# Antibody edits at the surface of a Streptomyces peptidase inhibitor

The target is a peptidase inhibitor family I36 protein from Streptomyces.

Target sequence: MHRRTTALALALAAASLSAAPASAEAAPTRERGAGDVCFYTQPGYTGASWCYRPPGYADVPAPLHDNAASFESNADVTVYAIDWVRPGQCLYRTIWTGDRSTNWEWRNKLDAVQSVRPTDCQAG

Starting antibody Fv, with its heavy (H:) and light (L:) chains each numbered sequentially: VH: QVQLVQSGAEVKKPGASVKVSCKAFGYTFTDYKIHWVRQAPGQGLEWVGWINPFDGKTNYAQKFQGRVTMTRDTSISTAYMELSRLRSDDTAVYYCARYDTDKSALDIWGQGTMVTVSS VL: DIQMTQSPSSVSASVGDRVTIACRASESILITLNWYQQRPGKAPQLLIYAASNLQSGVPSRFSGSGSGTDFTLTINSLQPEDFATYYCQQYETDTFTFGGGTKLEIK

Modelled complex:
Amino acid sequence: MHRRTTALALALAAASLSAAPASAEAAPTRERGAGDVCFYTQPGYTGASWCYRPPGYADVPAPLHDNAASFESNADVTVYAIDWVRPGQCLYRTIWTGDRSTNWEWRNKLDAVQSVRPTDCQAG
Amino acid sequence: QVQLVQSGAEVKKPGASVKVSCKAFGYTFTDYKIHWVRQAPGQGLEWVGWINPFDGKTNYAQKFQGRVTMTRDTSISTAYMELSRLRSDDTAVYYCARYDTDKSALDIWGQGTMVTVSS
Amino acid sequence: DIQMTQSPSSVSASVGDRVTIACRASESILITLNWYQQRPGKAPQLLIYAASNLQSGVPSRFSGSGSGTDFTLTINSLQPEDFATYYCQQYETDTFTFGGGTKLEIK
């Protein structure tokens, strides 16, 4: 399991940072990225957003960490959402290509995403 | 009330095509994939494929690749499955089913459409 | 594709009996397995998801267990309405496959 994010979204509340040219606050309007799985702080694909682009492991940044109320996948590969419950215990949820949820049951669980099935976690 | 309502039974000759419709009620059609599953008389369930109504992307079982086309019309919340070059062993009940992302399961099924292929 | 093998293909039992139905995957699928019930002449209905979670409205006499390659559906106090065919289905891959079904006949 890779613990490094390779292509970091910027973003987030953390951030004093964004892409080099312009610092972007979390935008209320998101663009659907081809090949991305995008997560949103509000139901119905609204609010602040963060998009994961496979492959690899990515920690989910604020404000989406444990706060993803909806998501949509445009990825061409399966993606796994991970909940790091406590040391030595994790859950995962499979996101198939084209999956979406307007009011995601996992909203308070999302900690990380990756493109490889996390065999050391339980499905949850 | 959430439900899927399918078009009526079809009788076709070998070599023809059939197009089955599946209309969604009671939920936002574009938020859930639609899967198609068939069942030959006296046989088990066989997965045909899915369509994502939001963007029209599809994924077909290898057995049906090249013969099946799944489409949708979001303005009337309807998914379609078309199977071409029909053979007698395509005789089956064809179901559409809604994929619930949170359960990773087919939680709502249509009533089924019998397609009979005979000379 | 992952093959799903169900056994037995049919079983007869009496009301009140405990019935166990097995499903085996050709490779590990962890707990990515669903069970469906299909009553005669009806569409299938979701019974259990993620190996062991009961769908809303399913009686507690139904339970699912297993992980990896071996899975079991258990009915602990068989009722007349449980006369149906039961199918397991894997979703480890997005090319979903079903088991061959187990027909439950009630004497």

All structures and binding effects described here are inferred by computation rather than measured.

## The light-chain loops

What does L:Ile29Leu do in CDR-L1, where the isoleucine has no consistent contact with the target? Predicted affinity is essentially unchanged, and the starting design stays. Leucine makes no lasting contact either, so the interface probably has little way to tell these similar side chains apart.

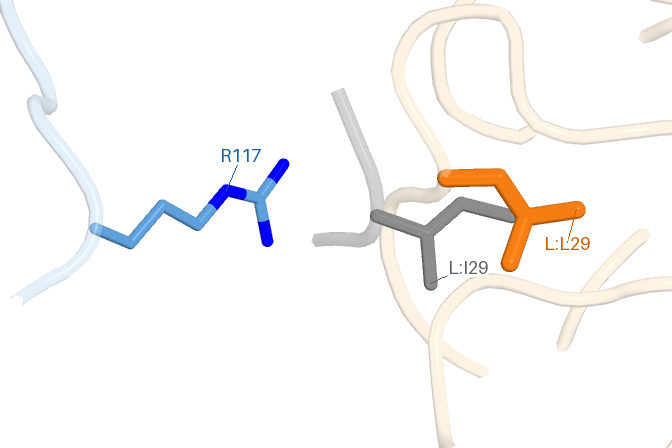
L:Ile29Leu is shown with target Arg117, with the old side chain in gray, the new one in orange and the target in blue. Throughout, dashed lines are the polar contacts of just the one model drawn; the description keeps to bonds found in a majority of the models.

In CDR-L3, L:Glu92 lies against target Arg117 and forms a salt bridge with it, so how does L:Glu92Tyr fare? Predicted affinity increases, making this candidate the best design so far. The tyrosine rests against Arg117 and hydrogen-bonds to it through both backbone and side chain, which may more than repay the lost charge pairing. Elsewhere, H:Asp102 gains a hydrogen bond to the backbone of target Glu105, and L:Leu30 meets target Ala123.

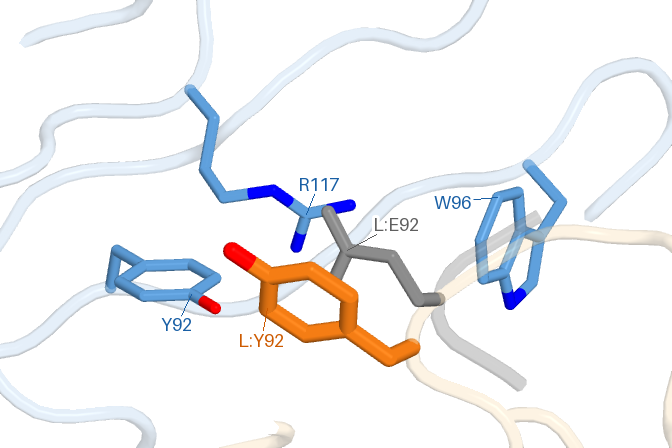
L:Glu92Tyr appears with the target's Tyr92, Trp96 and Arg117.

## CDR-H1 and CDR-H3

Does H:Thr30Gly matter, given that this CDR-H1 threonine only grazes target Arg100? The candidate is expected to bind about as well, and the edit is not kept. Glycine has the same marginal contact, suggesting that the threonine side chain adds little.

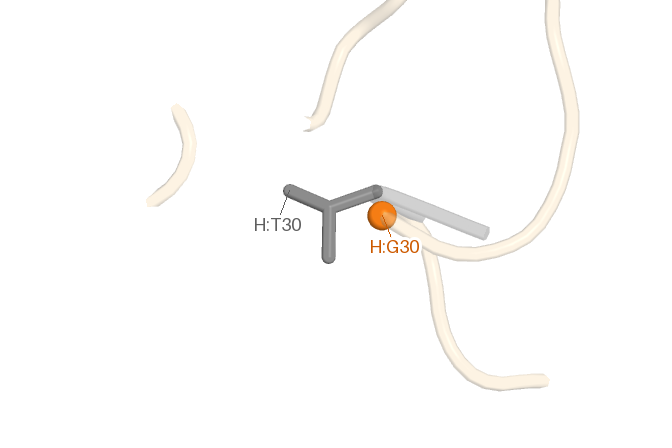
H:Thr30Gly is shown with no target residue near enough to draw.

H:Lys33 forms a salt bridge with target Asp99, hydrogen-bonds to the backbone of target Thr97 and leans on target Gly98. What follows from H:Lys33His? Predicted affinity decreases sharply, and lysine stays. The candidate cannot be placed reliably on the target, so its contacts are unknown. Histidine is shorter and usually neutral, and probably supplies neither the reach nor the charge of lysine.

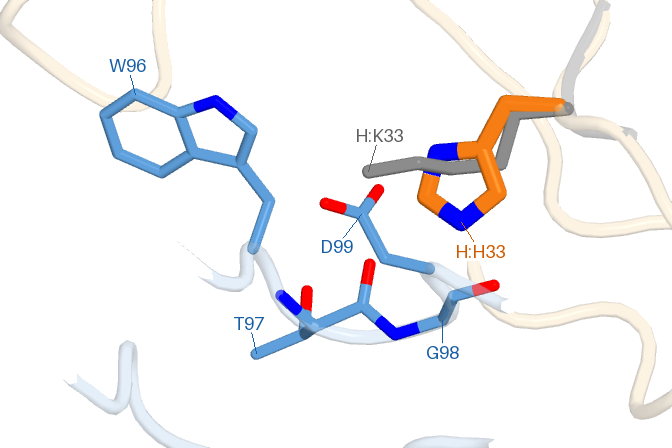
H:Lys33His is overlaid on the earlier design's pose beside target Trp96, Thr97, Gly98 and Asp99.

What about H:Tyr99Glu in CDR-H3, where the tyrosine touches and hydrogen-bonds to target Trp96? This candidate is expected to be a much weaker binder and is set aside. No dependable model of its complex emerges, but a charged carboxylate is plausibly a poor substitute for an aromatic ring next to tryptophan.

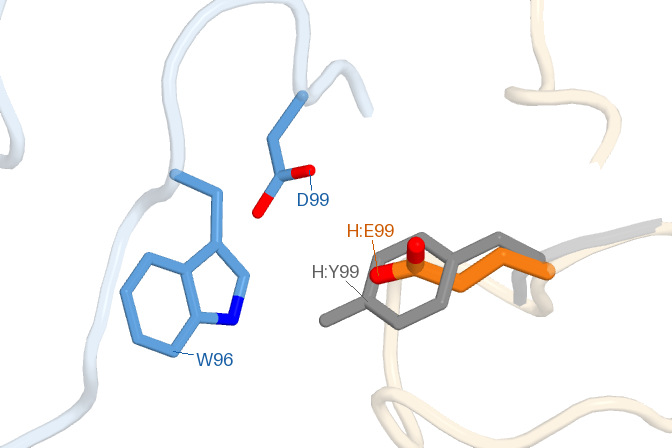
H:Tyr99Glu is overlaid on the earlier design's pose beside target Trp96 and Asp99.

H:Asp31 hydrogen-bonds to target Tyr45 and sits against the target's Tyr45, Arg100 and Thr102. How does the design respond to H:Asp31Pro? There is a large decrease in predicted affinity, so aspartate remains. The binding geometry is too uncertain to read, though proline cannot make the same side-chain hydrogen bond and may also distort the loop.

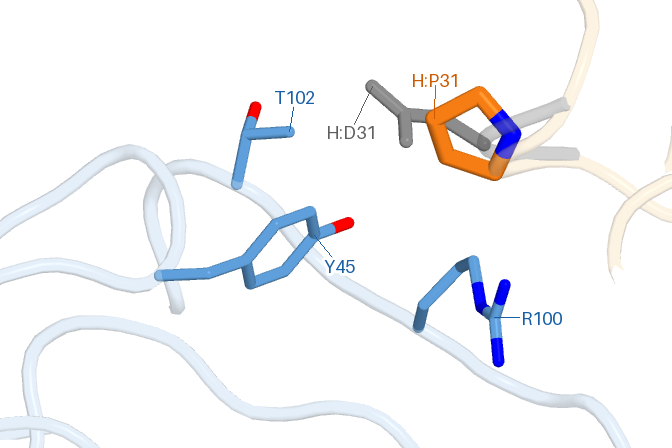
H:Asp31Pro is overlaid on the earlier design's pose beside target Tyr45, Arg100 and Thr102.

## The first loop of each chain

What happens with L:Thr32Glu, at a threonine that just brushes target Ala123? Predicted affinity increases greatly, and the edit joins L:Glu92Tyr in the best design so far. Glutamate forms a salt bridge with target Arg117, hydrogen-bonds to target Tyr92 and settles against target Ala123. Its length and negative charge appear to engage partners that threonine cannot reach, and Arg117 once again has an acid to pair with.

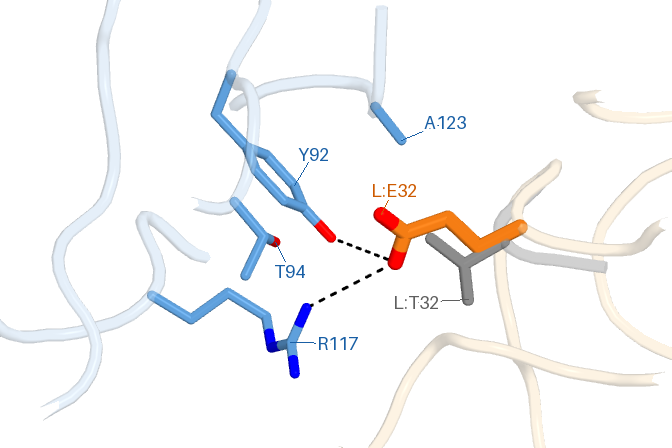
L:Thr32Glu appears with target Tyr92, Thr94, Arg117 and Ala123.

In this design, H:Asp31 hydrogen-bonds to target Tyr45 and touches target Thr102. What does H:Asp31Leu change? The candidate is expected to be a far weaker binder and is dropped. Leucine contacts both residues but makes no hydrogen bond, which suggests that filling the space cannot replace the polar interaction.

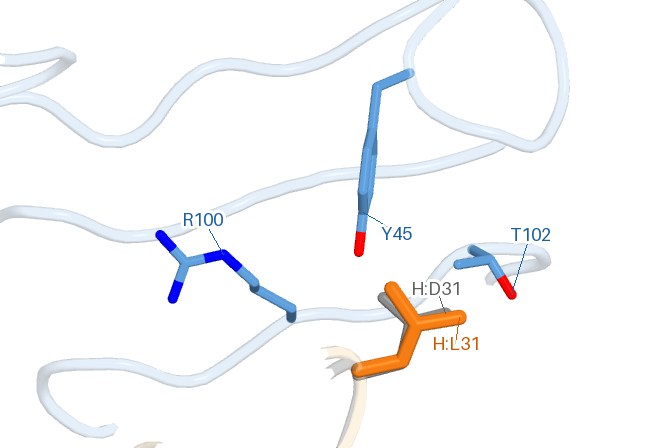
H:Asp31Leu appears with target Tyr45, Arg100 and Thr102.

How does H:Asp31Ile fare in place of the same Tyr45 bond and Thr102 contact? Predicted affinity again decreases steeply, and aspartate is retained. Isoleucine touches only target Thr102, and L:Tyr92 also loses a hydrogen bond to target Arg117. Proline, leucine and isoleucine all lack aspartate's carboxylate, the likeliest common reason for their results.

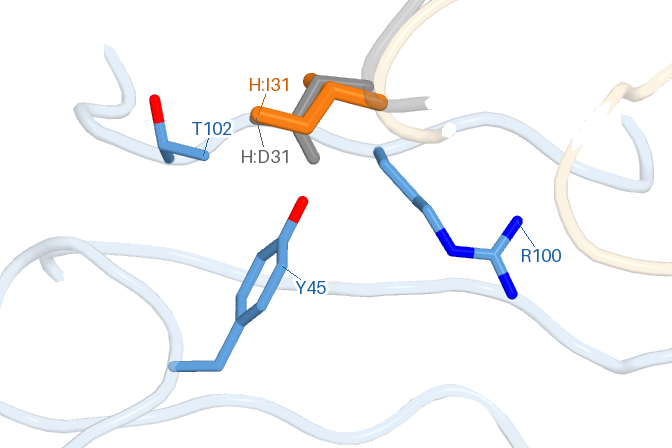
H:Asp31Ile appears with target Tyr45, Arg100 and Thr102.

## CDR-H2 and CDR-L1

In CDR-H2, H:Asn52 hydrogen-bonds to the backbone of target Gly98. What is the effect of H:Asn52Phe? A much weaker binder is expected, and the edit is discarded. The ring presses against target Gly98 and Arg100, and H:Phe54 picks up target Arg30, but H:Asp31 loses its hold on target Tyr45 and Thr102. The added bulk seems to shift the antibody at the expense of CDR-H1.

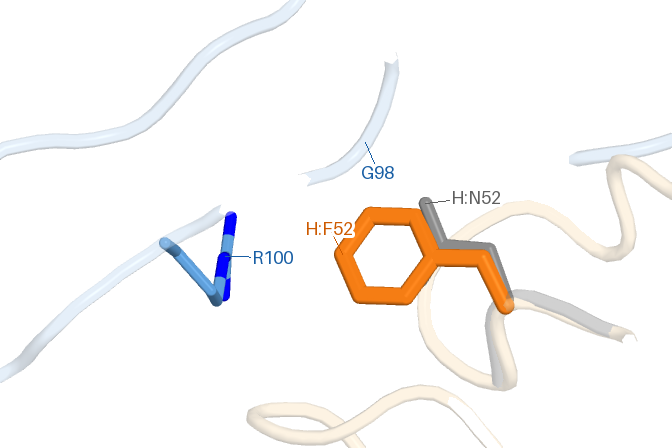
H:Asn52Phe is shown with target Gly98 and Arg100, with the previous binder overlaid on the new pose.

And what if H:Asn52Ser replaces that asparagine and its bond to target Gly98? Predicted affinity increases, and this becomes the best design so far. Serine only skims Gly98 in this model, while H:Lys33 gains close contact with target Asp99. Serine's own contacts do not explain the gain, but a small residue may let its neighbors settle where a bulky one displaces them.

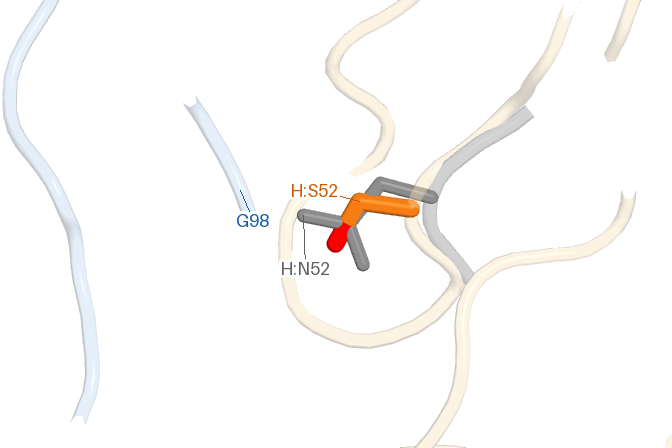
H:Asn52Ser appears with target Gly98.

Back in CDR-L1, L:Glu32 has a salt bridge to target Arg117, a hydrogen bond to target Tyr92 and close contact with that tyrosine and target Ala123. Where does L:Glu32Met lead? Predicted affinity decreases greatly, so glutamate stays. Methionine still lies against the target's Tyr92 and Ala123 but makes neither polar interaction. Together with the threonine comparison, this suggests that the position needs a charged, hydrogen-bonding tip as well as length.

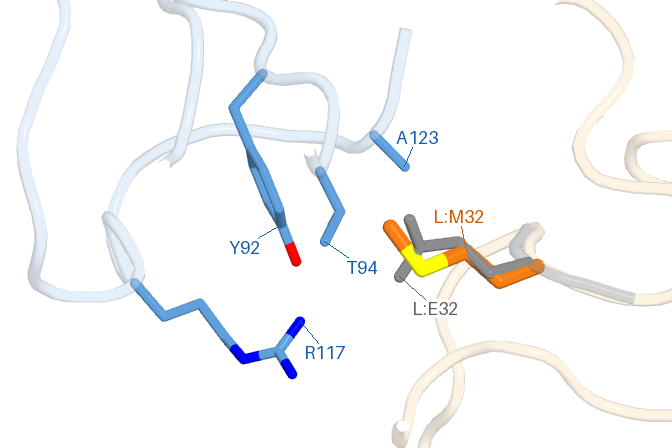
L:Glu32Met appears with target Tyr92, Thr94, Arg117 and Ala123.

What comes of H:Asp55Gln, at a CDR-H2 aspartate that hardly reaches target Asn74? The candidate is expected to be a stronger binder and takes over as the best design so far. Glutamine hydrogen-bonds to Asn74 and to the backbone of target Ser73, probably because its amide extends farther and can both donate and accept hydrogen bonds. H:Asp31 also gains contact with target Tyr45 and a salt bridge to target Arg100, and the H:Thr30 backbone bonds to that arginine. Meanwhile, H:Asp102 loses its bond to the backbone of target Glu105.

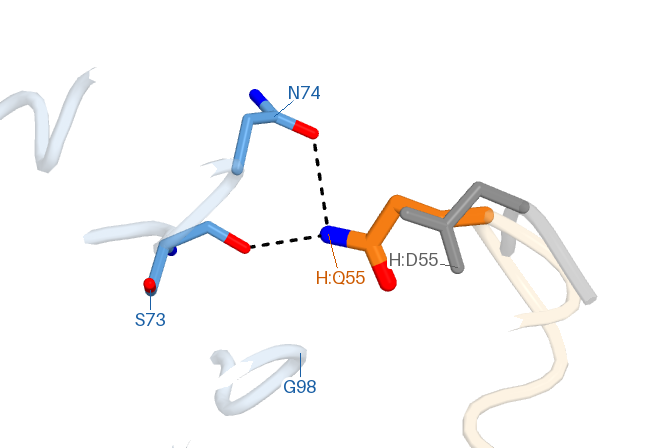
H:Asp55Gln appears with target Ser73, Asn74 and Gly98.

## CDR-L3 and CDR-H3

L:Phe96 rests against target Trp96, so what does L:Phe96Arg do? Predicted affinity stays about level, and the edit is not carried forward. Arginine makes only glancing contact with Trp96, and H:Tyr99 loses its hydrogen bond to that residue, while H:Asp102 regains its bond to the backbone of target Glu105. These changes may offset one another.

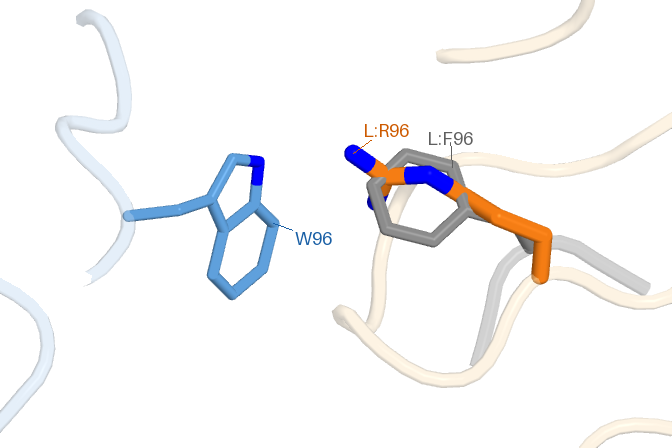
L:Phe96Arg appears with target Trp96.

H:Thr101 fits against the target's Phe71, Asp99 and Arg100 and hydrogen-bonds to the Arg100 backbone. How does H:Thr101Val compare? It is expected to bind about equally well, and threonine stays. Valine keeps the Phe71 and Asp99 contacts but not those with Arg100. Elsewhere, H:Tyr99 gains contact with target Trp96 and H:Asp102 bonds to the backbone of target Glu105, while H:Gln55 loses its bond to target Asn74. Valine resembles threonine in shape, which may matter more here than the hydroxyl.

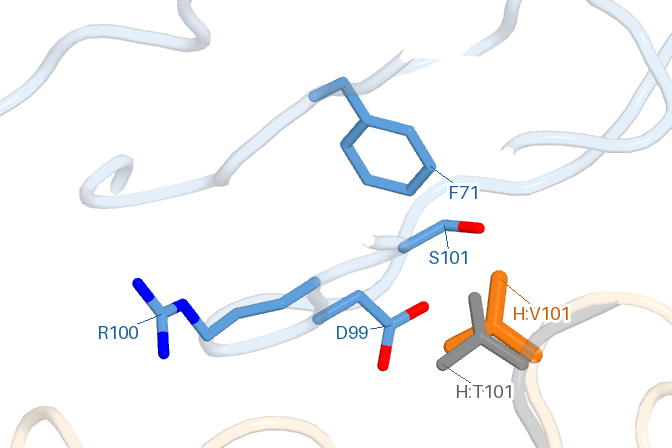
H:Thr101Val appears with target Phe71, Asp99, Arg100 and Ser101.

## The whole interface

The best design overall carries L:Glu92Tyr, L:Thr32Glu, H:Asn52Ser and H:Asp55Gln. It is expected to be a much stronger binder than the starting design, and its interface is modelled with confidence.

Its sequence is: VH: QVQLVQSGAEVKKPGASVKVSCKAFGYTFTDYKIHWVRQAPGQGLEWVGWISPFQGKTNYAQKFQGRVTMTRDTSISTAYMELSRLRSDDTAVYYCARYDTDKSALDIWGQGTMVTVSS VL: DIQMTQSPSSVSASVGDRVTIACRASESILIELNWYQQRPGKAPQLLIYAASNLQSGVPSRFSGSGSGTDFTLTINSLQPEDFATYYCQQYYTDTFTFGGGTKLEIK

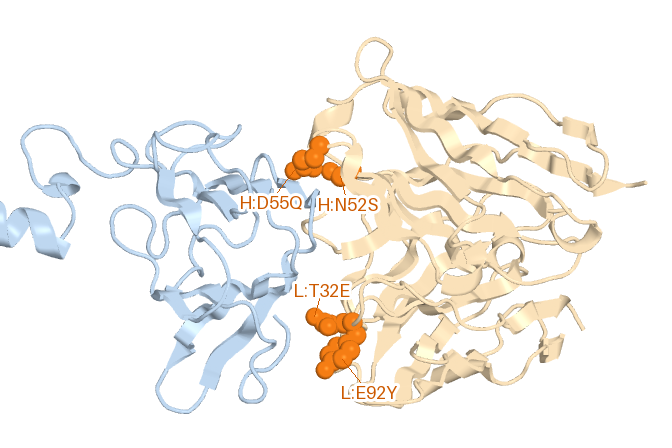
The final complex shows the target in pale blue and the binder in pale orange, with side chains that differ from the start as orange spheres.

On the light chain, the predictions favor surrounding target Arg117 with a long acidic side chain, L:Glu32, and a hydrogen-bonding aromatic one, L:Tyr92. On the heavy chain, they favor an acid at H:Asp31 for target Tyr45 and Arg100, a long positive side chain at H:Lys33 for target Asp99, and a ring at H:Tyr99 beside target Trp96. CDR-H2 does best with the small H:Ser52, which hydrogen-bonds to the backbone of target Gly98 in the final model, and the longer amide of H:Gln55, which reaches target Ser73 and Asn74.

The edits tried at L:Ile29, H:Thr30, L:Phe96 and H:Thr101 make little predicted difference. What the predictions warn against is replacing H:Asp31 or L:Glu32 with a nonpolar residue, trading H:Lys33 for a shorter and mostly neutral one, putting an acid in place of H:Tyr99, or crowding target Gly98 with a bulky ring in place of H:Ser52.